# An antibody Fv against a VbhA antitoxin domain

The target, an antitoxin VbhA domain-containing protein from Rhizobium sp. NFR07: MTQERRRAVFETILKKTEERGDKFEDDPGFRASVEEWITGTIEISDLWERYRALCRMRQSAKAVIRSKLK

The starting antibody Fv: VH: QVQLQESGPGLVKPSETLSLTCTVSGGSLDGYEWSWIRQPPGKGLEWIGYIFDEDISVYNPSLKSRVTISVDTAKNQFSLNLNSVTAADTAVYYCARDFIRTVDGITVSLAMDVWGQGTPVTVSS VL: DIVMTQSPLSLPVTPGEPASMSCRSSQSFLLSGVDIYVDWYLQKPGQSPQLLIYLVSERLSGVSDRFSGSGSGTNFTLKISRVEAEDVGVYYCMQNQQSPYTFGPGTKVDIK

Predicted structure:
């Protein structure tokens, strides 16, 4: 898949996300990773693993906060 | 409640493709990471890869050029194909599922809580 | 790749006594988040691996409270407070934080 095709896919996802009234992930590190995927520096599996790690980090922070409020 | 069962040929000739299937009962494939792991005779465990939600596969780089993991949603199965096998691929092959934790709409995979019984595969002439 | 090592490789035990084993990673996990994705599995003779501990110290539901996990940085420990005959097998640590996911070589626990 060419860089142009990857960028078009990403722009389509952004447009559809905003049309639903949602926000696409806006973490700057993850946005930089999307650009790495578009340019072919990383594969889709690498991008997925970075998103997976982001979700883990966010959930850990929420679990700590909830523990302290109990 | 969720059960996993590996199936496939126990004997594969060198240079051919090893094909295994994991049948999932008592639960859906959706939203989980589904892994293949292998164990050569008398040795430790090696993670082969996982598939998430039909479309995303992550493979051990040592095997990436030869491995494909796929899903058959209609049969509630996921499969392993390993091309160009040699004697080094002789092992017991396990399938496994990670359990998940969802907090405020964020879901993460934790660890492999359900394993199949394992299926021995010998690569020999 | 993160290499997981285990010590000792063979651990003879006496029923009723405590046992301890360690796992070491080639890289620190401290900067990757609050949770550390290091797990412990037991493979009893002739059986599939079974999960005991996840997130370093969390016991899977149904696992005896005789098992406890701890650790941080590069060093992780599994302890059995009172060994039972059913505890015989090979104990593997695993990291599933960073691909490729890797197991340690195992600690084989046998009765003396």
């Amino acid at each position: 898949m060419t860089q142009e095709r990857r960028r078009a896919v990403f722009e389509t996802i952004l447009k559809k996300t905003e049309e639903r009234g949602d926000k696409f992930e806006d973490d700057p590190g993850f946005r930089a990773s999307v650009e790495e995927w578009i340019t072919g520096t990383i594969e889709i599996s690498d991008l997925w693993e970075r998103y997976r790690a982001l979700c883990r980090m966010r959930q850990s922070a929420k679990a700590v906060i909830r523990s302290k409020l109990k | 409640q969720v059960q996993l069962q590996e199936s496939g040929p126990g004997l594969v000739k060198p240079s051919e493709t090893l094909s295994l299937t994991c049948t999932v009962s008592g639960g859906s494939l959706d939203g989980y990471e589904w892994s293949w792991i292998r164990q050569p005779p008398g040795k430790g465990l090696e993670w082969i890869g996982y598939i998430f939600d039909e479309d995303i596969s992550v493979y051990n780089p040592s095997l990436k050029s030869r491995v494909t993991i796929s899903v058959d949603t209609a049969k509630n199965q996921f499969s392993l194909n390993l091309n160009s096998v040699t004697a080094a691929d002789t092992a017991v092959y396990y399938c496994a599922r990670d359990f998940i934790r969802t907090v405020d709409g964020i879901t993460v995979s934790l660890a492999m809580d359900v394993w199949g019984q394992g299926t021995p595969v010998t690569v020999s002439s | 790749d993160i290499v997981m090592t285990q010590s000792p490789l063979s651990l003879p035990v006496t029923p009723g006594e405590p046992a301890s084993m360690s796992c070491r990673s080639s890289q620190s996990f401290l900067l990757s988040g609050v949770d550390i994705y290091v797990d412990w599995y037991l493979q009893k003779p002739g059986q599939s691996p079974q999960l005991l501990i996840y997130l370093v110290s969390e016991r899977l539901s149904g696992v005896s409270d005789r098992f406890s996990g701890s650790g941080s940085g590069t060093n992780f420990t599994l302890k059995i407070s009172r060994v039972e005959a059913e505890d015989v097998g090979v104990y593997y640590c695993m990291q599933n934080q960073q691909s490729p996911y890797t197991f340690g070589p195992g600690t084989k626990v046998d009765i003396k």

The binder began on a largely helical stretch of the target, its heavy CDR2 against Trp48 and Glu49, its heavy CDR3 and light chain around Arg52, Arg56 and Gln59. Binder residues carry H: or L: for the heavy or light chain, target residues have no prefix, and numbering is sequential along each chain. Every complex was modeled, so structures and binding outcomes alike are predictions, not measurements. Each candidate was built on and compared with the best design so far, the reference.

## 1. H:Ile106 and L:Tyr37

Replacing H:isoleucine 106 with tyrosine and L:tyrosine 37 with tryptophan reduced predicted binding. H:Ile106 had rested against Cys55, Arg58 and Lys62, and L:Tyr37 against Arg56. Both side chains grew, but with no reliable pose, neither could be singled out.

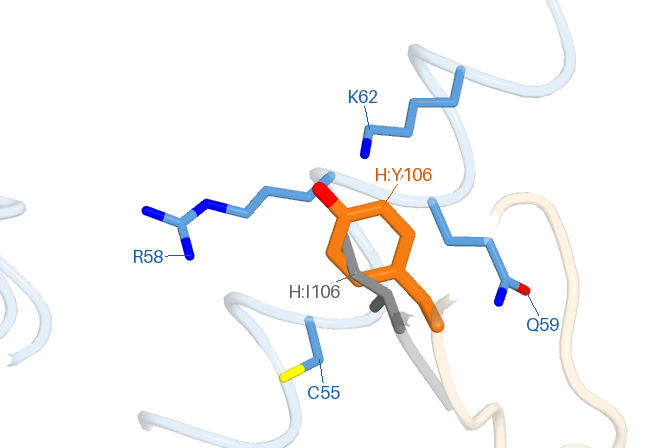
H:isoleucine 106 to tyrosine, overlaid on the reference pose near Cys55, Arg58, Gln59 and Lys62, with the old side chain gray, the new orange and the target blue. These views use one predicted model apiece and draw its polar contacts as dashes; some don't hold up in repeat predictions, and the text doesn't count them.

## 2. H:Phe52

With H:phenylalanine 52 changed to leucine, predicted binding was essentially unchanged. Leucine lay against Trp48 as the ring had, although L:Tyr101 stopped packing against Arg52. This hydrophobic contact apparently did not require an aromatic residue. The reference stayed.

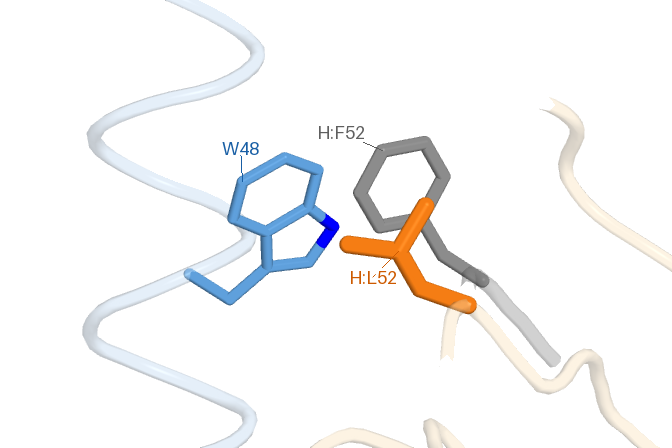
H:phenylalanine 52 to leucine, beside Trp48.

## 3. H:Phe52, H:Asp55 and L:Leu30

H:phenylalanine 52 to tryptophan, H:aspartate 55 to isoleucine and L:leucine 30 to valine were together favored by the calculation. The larger ring kept Trp48 and reached Arg20. H:Ile55 settled against Ile13 and Lys16, where aspartate had made no lasting contact, while neither residue at L:30 engaged the target.

Nearby, H:Asp53 gained a salt bridge to Lys16 and H:Ile56 met Ile13. Wider hydrophobic coverage plausibly helped, though no replacement was isolated. All three entered the new reference.

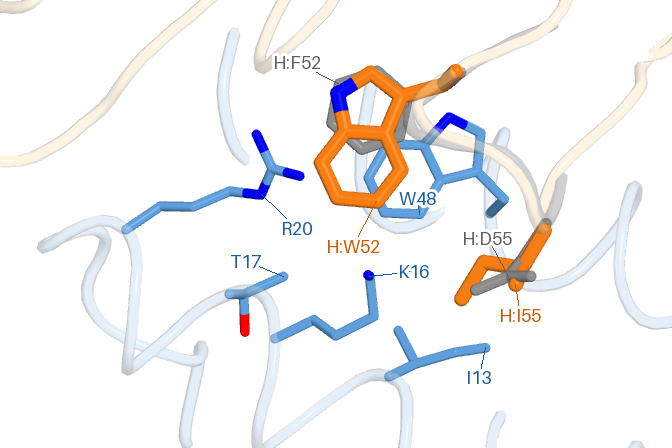
H:phenylalanine 52 to tryptophan and H:aspartate 55 to isoleucine near Ile13, Lys16, Arg20 and Trp48, with the old binder overlaid on the new pose.

## 4. H:Asp53 and H:Arg101

The calculation strongly disfavored H:aspartate 53 to glutamate combined with H:arginine 101 to tyrosine. H:Asp53 had formed salt bridges with Lys16 and Arg20, and H:Arg101 had hydrogen-bonded to Gln59. Glutamate kept the charge but lengthened its reach, while tyrosine removed a flexible, charged donor. The pose was too uncertain to show which mattered.

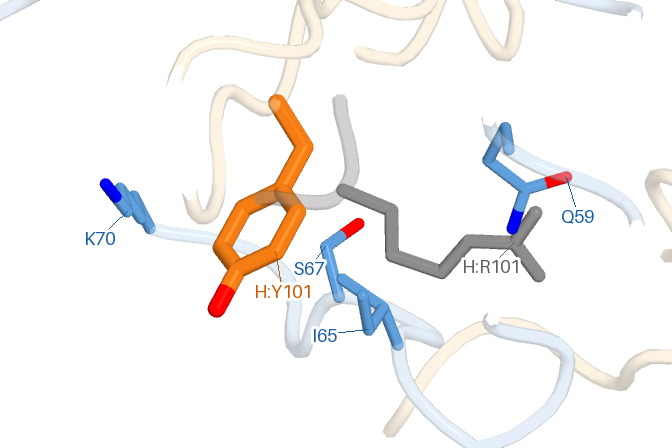
H:arginine 101 to tyrosine, with Gln59, Ile65, Ser67 and Lys70.

## 5. H:Tyr50

H:tyrosine 50 to aspartate sharply reduced predicted binding. The tyrosine had covered Trp48 and hydrogen-bonded to both it and Glu49. No dependable pose emerged, but a short carboxylate would probably leave Trp48 uncovered and be repelled by Glu49.

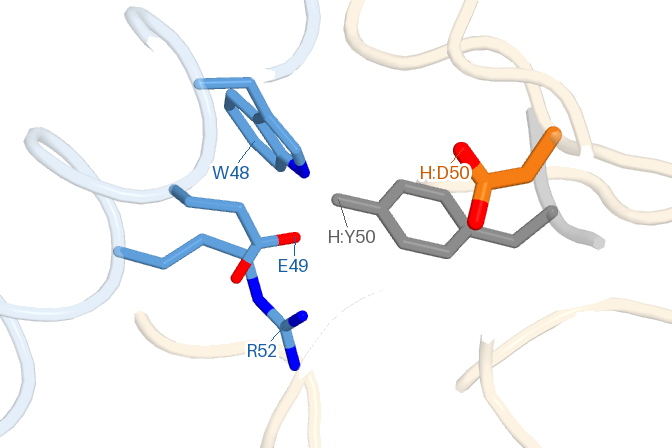
H:tyrosine 50 to aspartate, near Trp48, Glu49 and Arg52.

## 6. H:Trp52, H:Asp53 and L:Ser32

Predicted binding fell steeply with H:tryptophan 52 to methionine, H:aspartate 53 to tyrosine and L:serine 32 to leucine. Methionine kept Trp48 but lost Arg20. H:Tyr53 lay against Ile13, Lys16 and Trp48, giving up the salt bridges to Lys16 and Arg20. L:32 remained out of contact.

H:Tyr50 and L:Tyr101 also lost their hydrogen bonds to Glu49. The added packing seemingly could not repay the lost polar interactions, though the replacements were not separated.

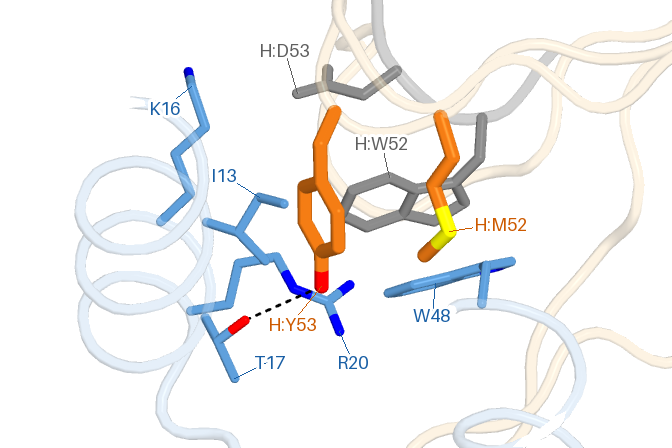
H:aspartate 53 to tyrosine and H:tryptophan 52 to methionine, with Ile13, Lys16, Arg20 and Trp48.

## 7. L:Asp35

L:aspartate 35 to threonine was heavily disfavored by the calculation. Aspartate had packed against Ser60 and made two kinds of hydrogen bond to it, one involving backbone. Threonine kept only the other, and H:Asp53 stopped packing against Lys16. Losing a negative charge near this basic stretch may have contributed, as the contacts alone hardly explained so large a drop.

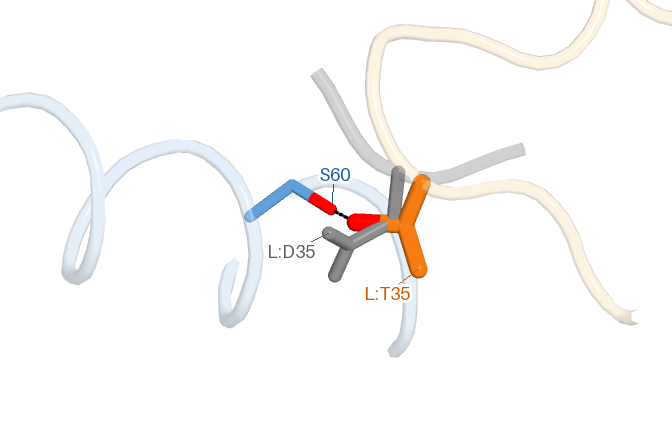
L:aspartate 35 to threonine, beside Ser60.

## 8. H:Ile106

H:isoleucine 106 to tyrosine, on its own, improved predicted binding. Isoleucine had contacted Cys55, Arg58, Gln59 and Lys62, whereas the tyrosine lay along the target loop of Lys23, Phe24 and Glu25. H:Asp104 gained a backbone hydrogen bond to Lys23 and H:Asp30 a salt bridge to Lys16, though H:Tyr50 lost its hydrogen bond to Trp48.

A broad ring with a polar tip probably suited this partly charged loop. The candidate became the reference, and its success hinted that L:Trp37 had burdened candidate 1, albeit in a different background.

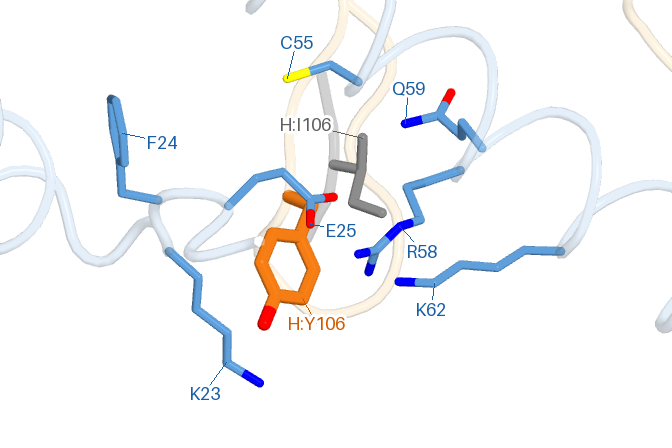
H:isoleucine 106 to tyrosine, with Lys23, Phe24, Glu25, Cys55, Arg58, Gln59 and Lys62.

## 9. H:Glu33, H:Trp52 and H:Arg101

Together, H:glutamate 33 to histidine, H:tryptophan 52 to isoleucine and H:arginine 101 to threonine greatly reduced predicted binding. The original residues had supplied, respectively, a salt bridge to Arg52, packing against Ile13 and Trp48, and hydrogen bonds to Gln59. With three anchors altered and no trustworthy pose, the loss could not be apportioned.

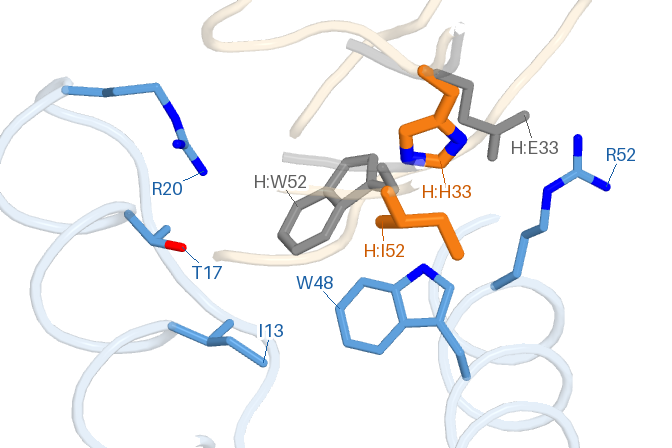
H:tryptophan 52 to isoleucine and H:glutamate 33 to histidine, overlaid on the reference pose near Ile13, Arg20, Trp48 and Arg52.

## 10. H:Gly31, H:Tyr106 and L:Tyr37

H:glycine 31 to tryptophan, H:tyrosine 106 to isoleucine and L:tyrosine 37 to aspartate were strongly disfavored, and the model could not place the binder reliably. Glycine had only grazed Arg20, and tryptophan may not have fitted there. The other replacements removed the rings lying on the Lys23 loop and Arg56. Reverting H:106 undid an earlier gain, but any of the three could have contributed.

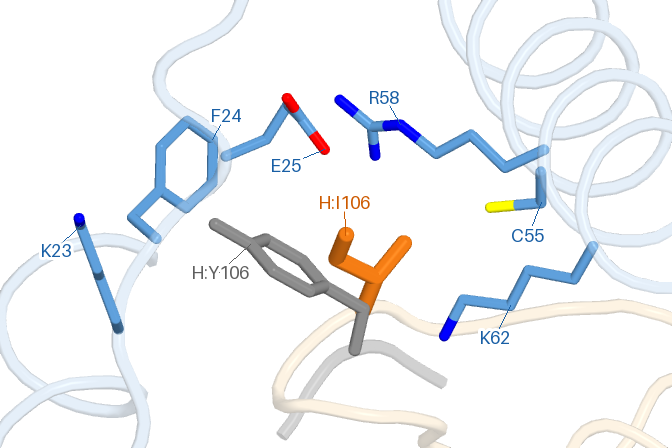
H:tyrosine 106 to isoleucine, with Lys23, Phe24, Glu25, Cys55, Arg58 and Lys62.

## 11. L:Tyr37

L:tyrosine 37 to tryptophan, made alone, reduced predicted binding. Either ring packed against Arg56, but the surroundings shifted. H:Arg101 lost a hydrogen bond to Gln59 and approached the like charge of Arg66, while H:Tyr50 lost its bond to Glu49. New packing against Arg58 and Lys62 apparently did not compensate in this background.

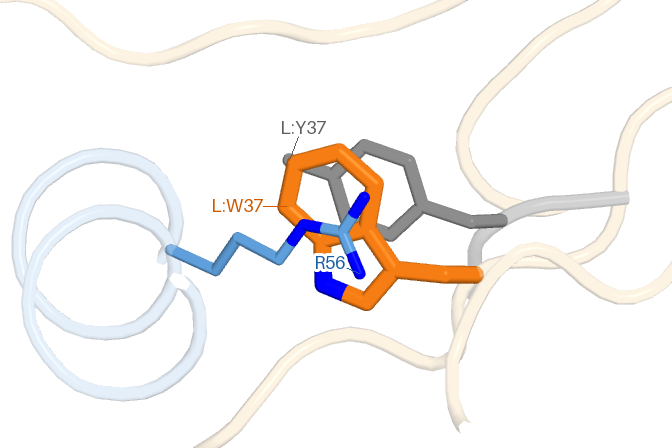
L:tyrosine 37 to tryptophan, beside Arg56.

## 12. H:Glu33, H:Tyr50 and L:Ser99

A large fall in predicted binding followed H:glutamate 33 to aspartate, H:tyrosine 50 to serine and L:serine 99 to aspartate. The pose was uncertain, leaving only chemical inference. The shorter acid might have missed its salt bridge to Arg52, serine could hardly cover Trp48 as tyrosine had, and L:Asp99 put a negative charge where serine had touched Glu49.

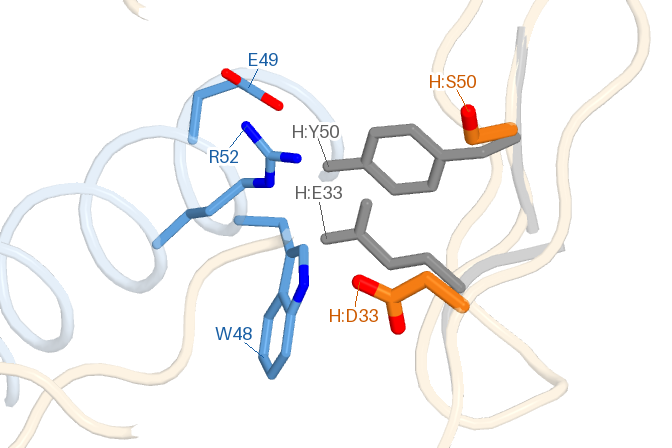
H:glutamate 33 to aspartate and H:tyrosine 50 to serine, overlaid on the reference pose near Trp48, Glu49 and Arg52.

## 13. H:Asp98 and L:Tyr37

Pairing H:aspartate 98 to alanine with L:tyrosine 37 to tryptophan improved predicted binding. Aspartate had only brushed Arg52, and alanine made no lasting target contact. L:Trp37 retained Arg56. H:Tyr50 gained packing against Arg52, H:Val58 against Trp48 and H:Tyr106 against Arg58, while hydrogen bonds from H:Tyr50 to Glu49 and H:Ser109 to Arg56 disappeared.

Because tryptophan alone had been disfavored, alanine made the difference in its presence, perhaps by removing a poorly paired charge or making room. Alanine was never tested alone, and both replacements passed into the new reference.

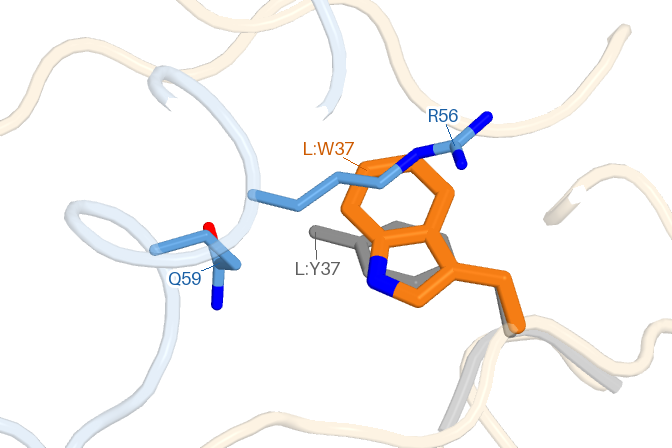
L:tyrosine 37 to tryptophan, with Arg56 and Gln59.

## 14. H:Glu33, H:Tyr106 and L:Asp35

H:glutamate 33 to isoleucine, H:tyrosine 106 to isoleucine and L:aspartate 35 to glutamate left predicted binding much reduced, with no credible pose. The first removed the charge paired with Arg52, and the second the ring against Lys23, Glu25 and Arg58. The third lengthened a side chain that by then scarcely reached Ser60. Their separate costs remained unknown.

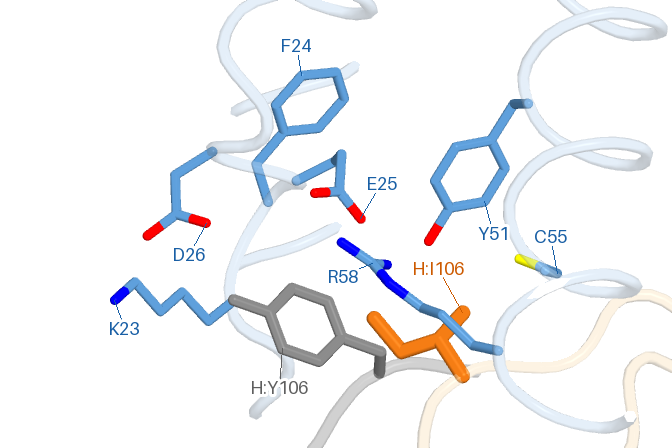
H:tyrosine 106 to isoleucine, with Lys23, Phe24, Glu25, Asp26, Tyr51, Cys55 and Arg58.

## 15. H:Tyr106

The calculation strongly disfavored H:tyrosine 106 to asparagine. Where tyrosine had spanned Lys23, Glu25 and Arg58, asparagine merely grazed Lys62, and H:Asp30 lost its salt bridge to Lys16. Polarity evidently could not substitute for the ring's reach and surface.

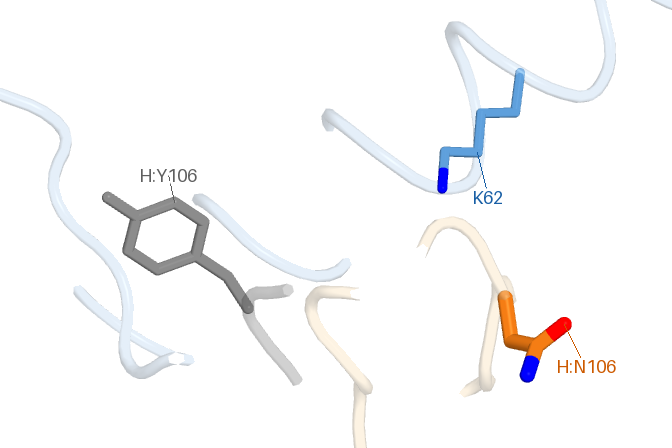
H:tyrosine 106 to asparagine near Lys62, with the old binder overlaid on the new pose.

## What the predictions favor

Candidate 13 was the best design overall: VH: QVQLQESGPGLVKPSETLSLTCTVSGGSLDGYEWSWIRQPPGKGLEWIGYIWDEIISVYNPSLKSRVTISVDTAKNQFSLNLNSVTAADTAVYYCARAFIRTVDGYTVSLAMDVWGQGTPVTVSS VL: DIVMTQSPLSLPVTPGEPASMSCRSSQSFVLSGVDIWVDWYLQKPGQSPQLLIYLVSERLSGVSDRFSGSGSGTNFTLKISRVEAEDVGVYYCMQNQQSPYTFGPGTKVDIK

It carried H:Trp52, H:Ile55, H:Ala98, H:Tyr106, L:Val30 and L:Trp37. Its predicted binding was greatly improved over the start, and its interface was modeled with confidence.

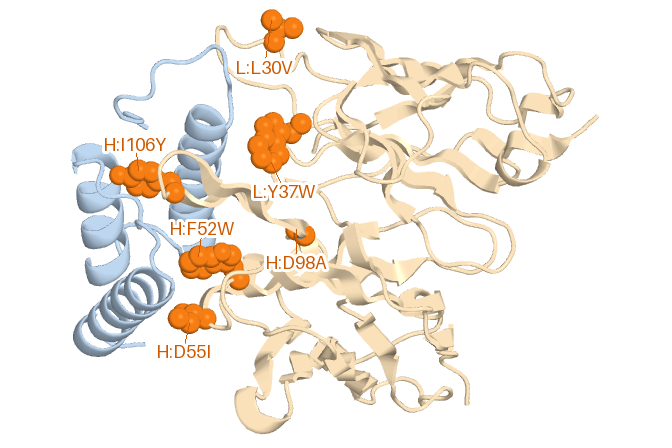
The final complex, with the target pale blue, the binder pale orange and side chains differing from the start as orange spheres.

The predictions favored hydrophobic cover over Ile13, Ile44 and Trp48, shared among H:Tyr50, H:Trp52, H:Ile55, H:Ile56 and H:Val58. Acids met the basic residues alongside: H:Asp30, H:Asp53 and H:Glu54 at Lys16 and Arg20, and H:Glu33 at Arg52. H:Arg101 and L:Tyr101 supplied hydrogen bonds to Gln59 and Glu49. Candidates that altered H:Glu33, H:Asp53 or H:Arg101 all fared badly, although each carried other replacements too.

The clearest single-position preferences were for tyrosine at H:106, reaching the Lys23 loop, tyrosine at H:50, covering Trp48, and aspartate at L:35, near Ser60. Arg56 was served by an aromatic ring at L:37, with tryptophan favored only alongside H:Ala98. By these calculations, a binder for this target should avoid shrinking the rings at H:50 and H:106, placing acids beside Glu49, or trading established salt bridges for extra packing.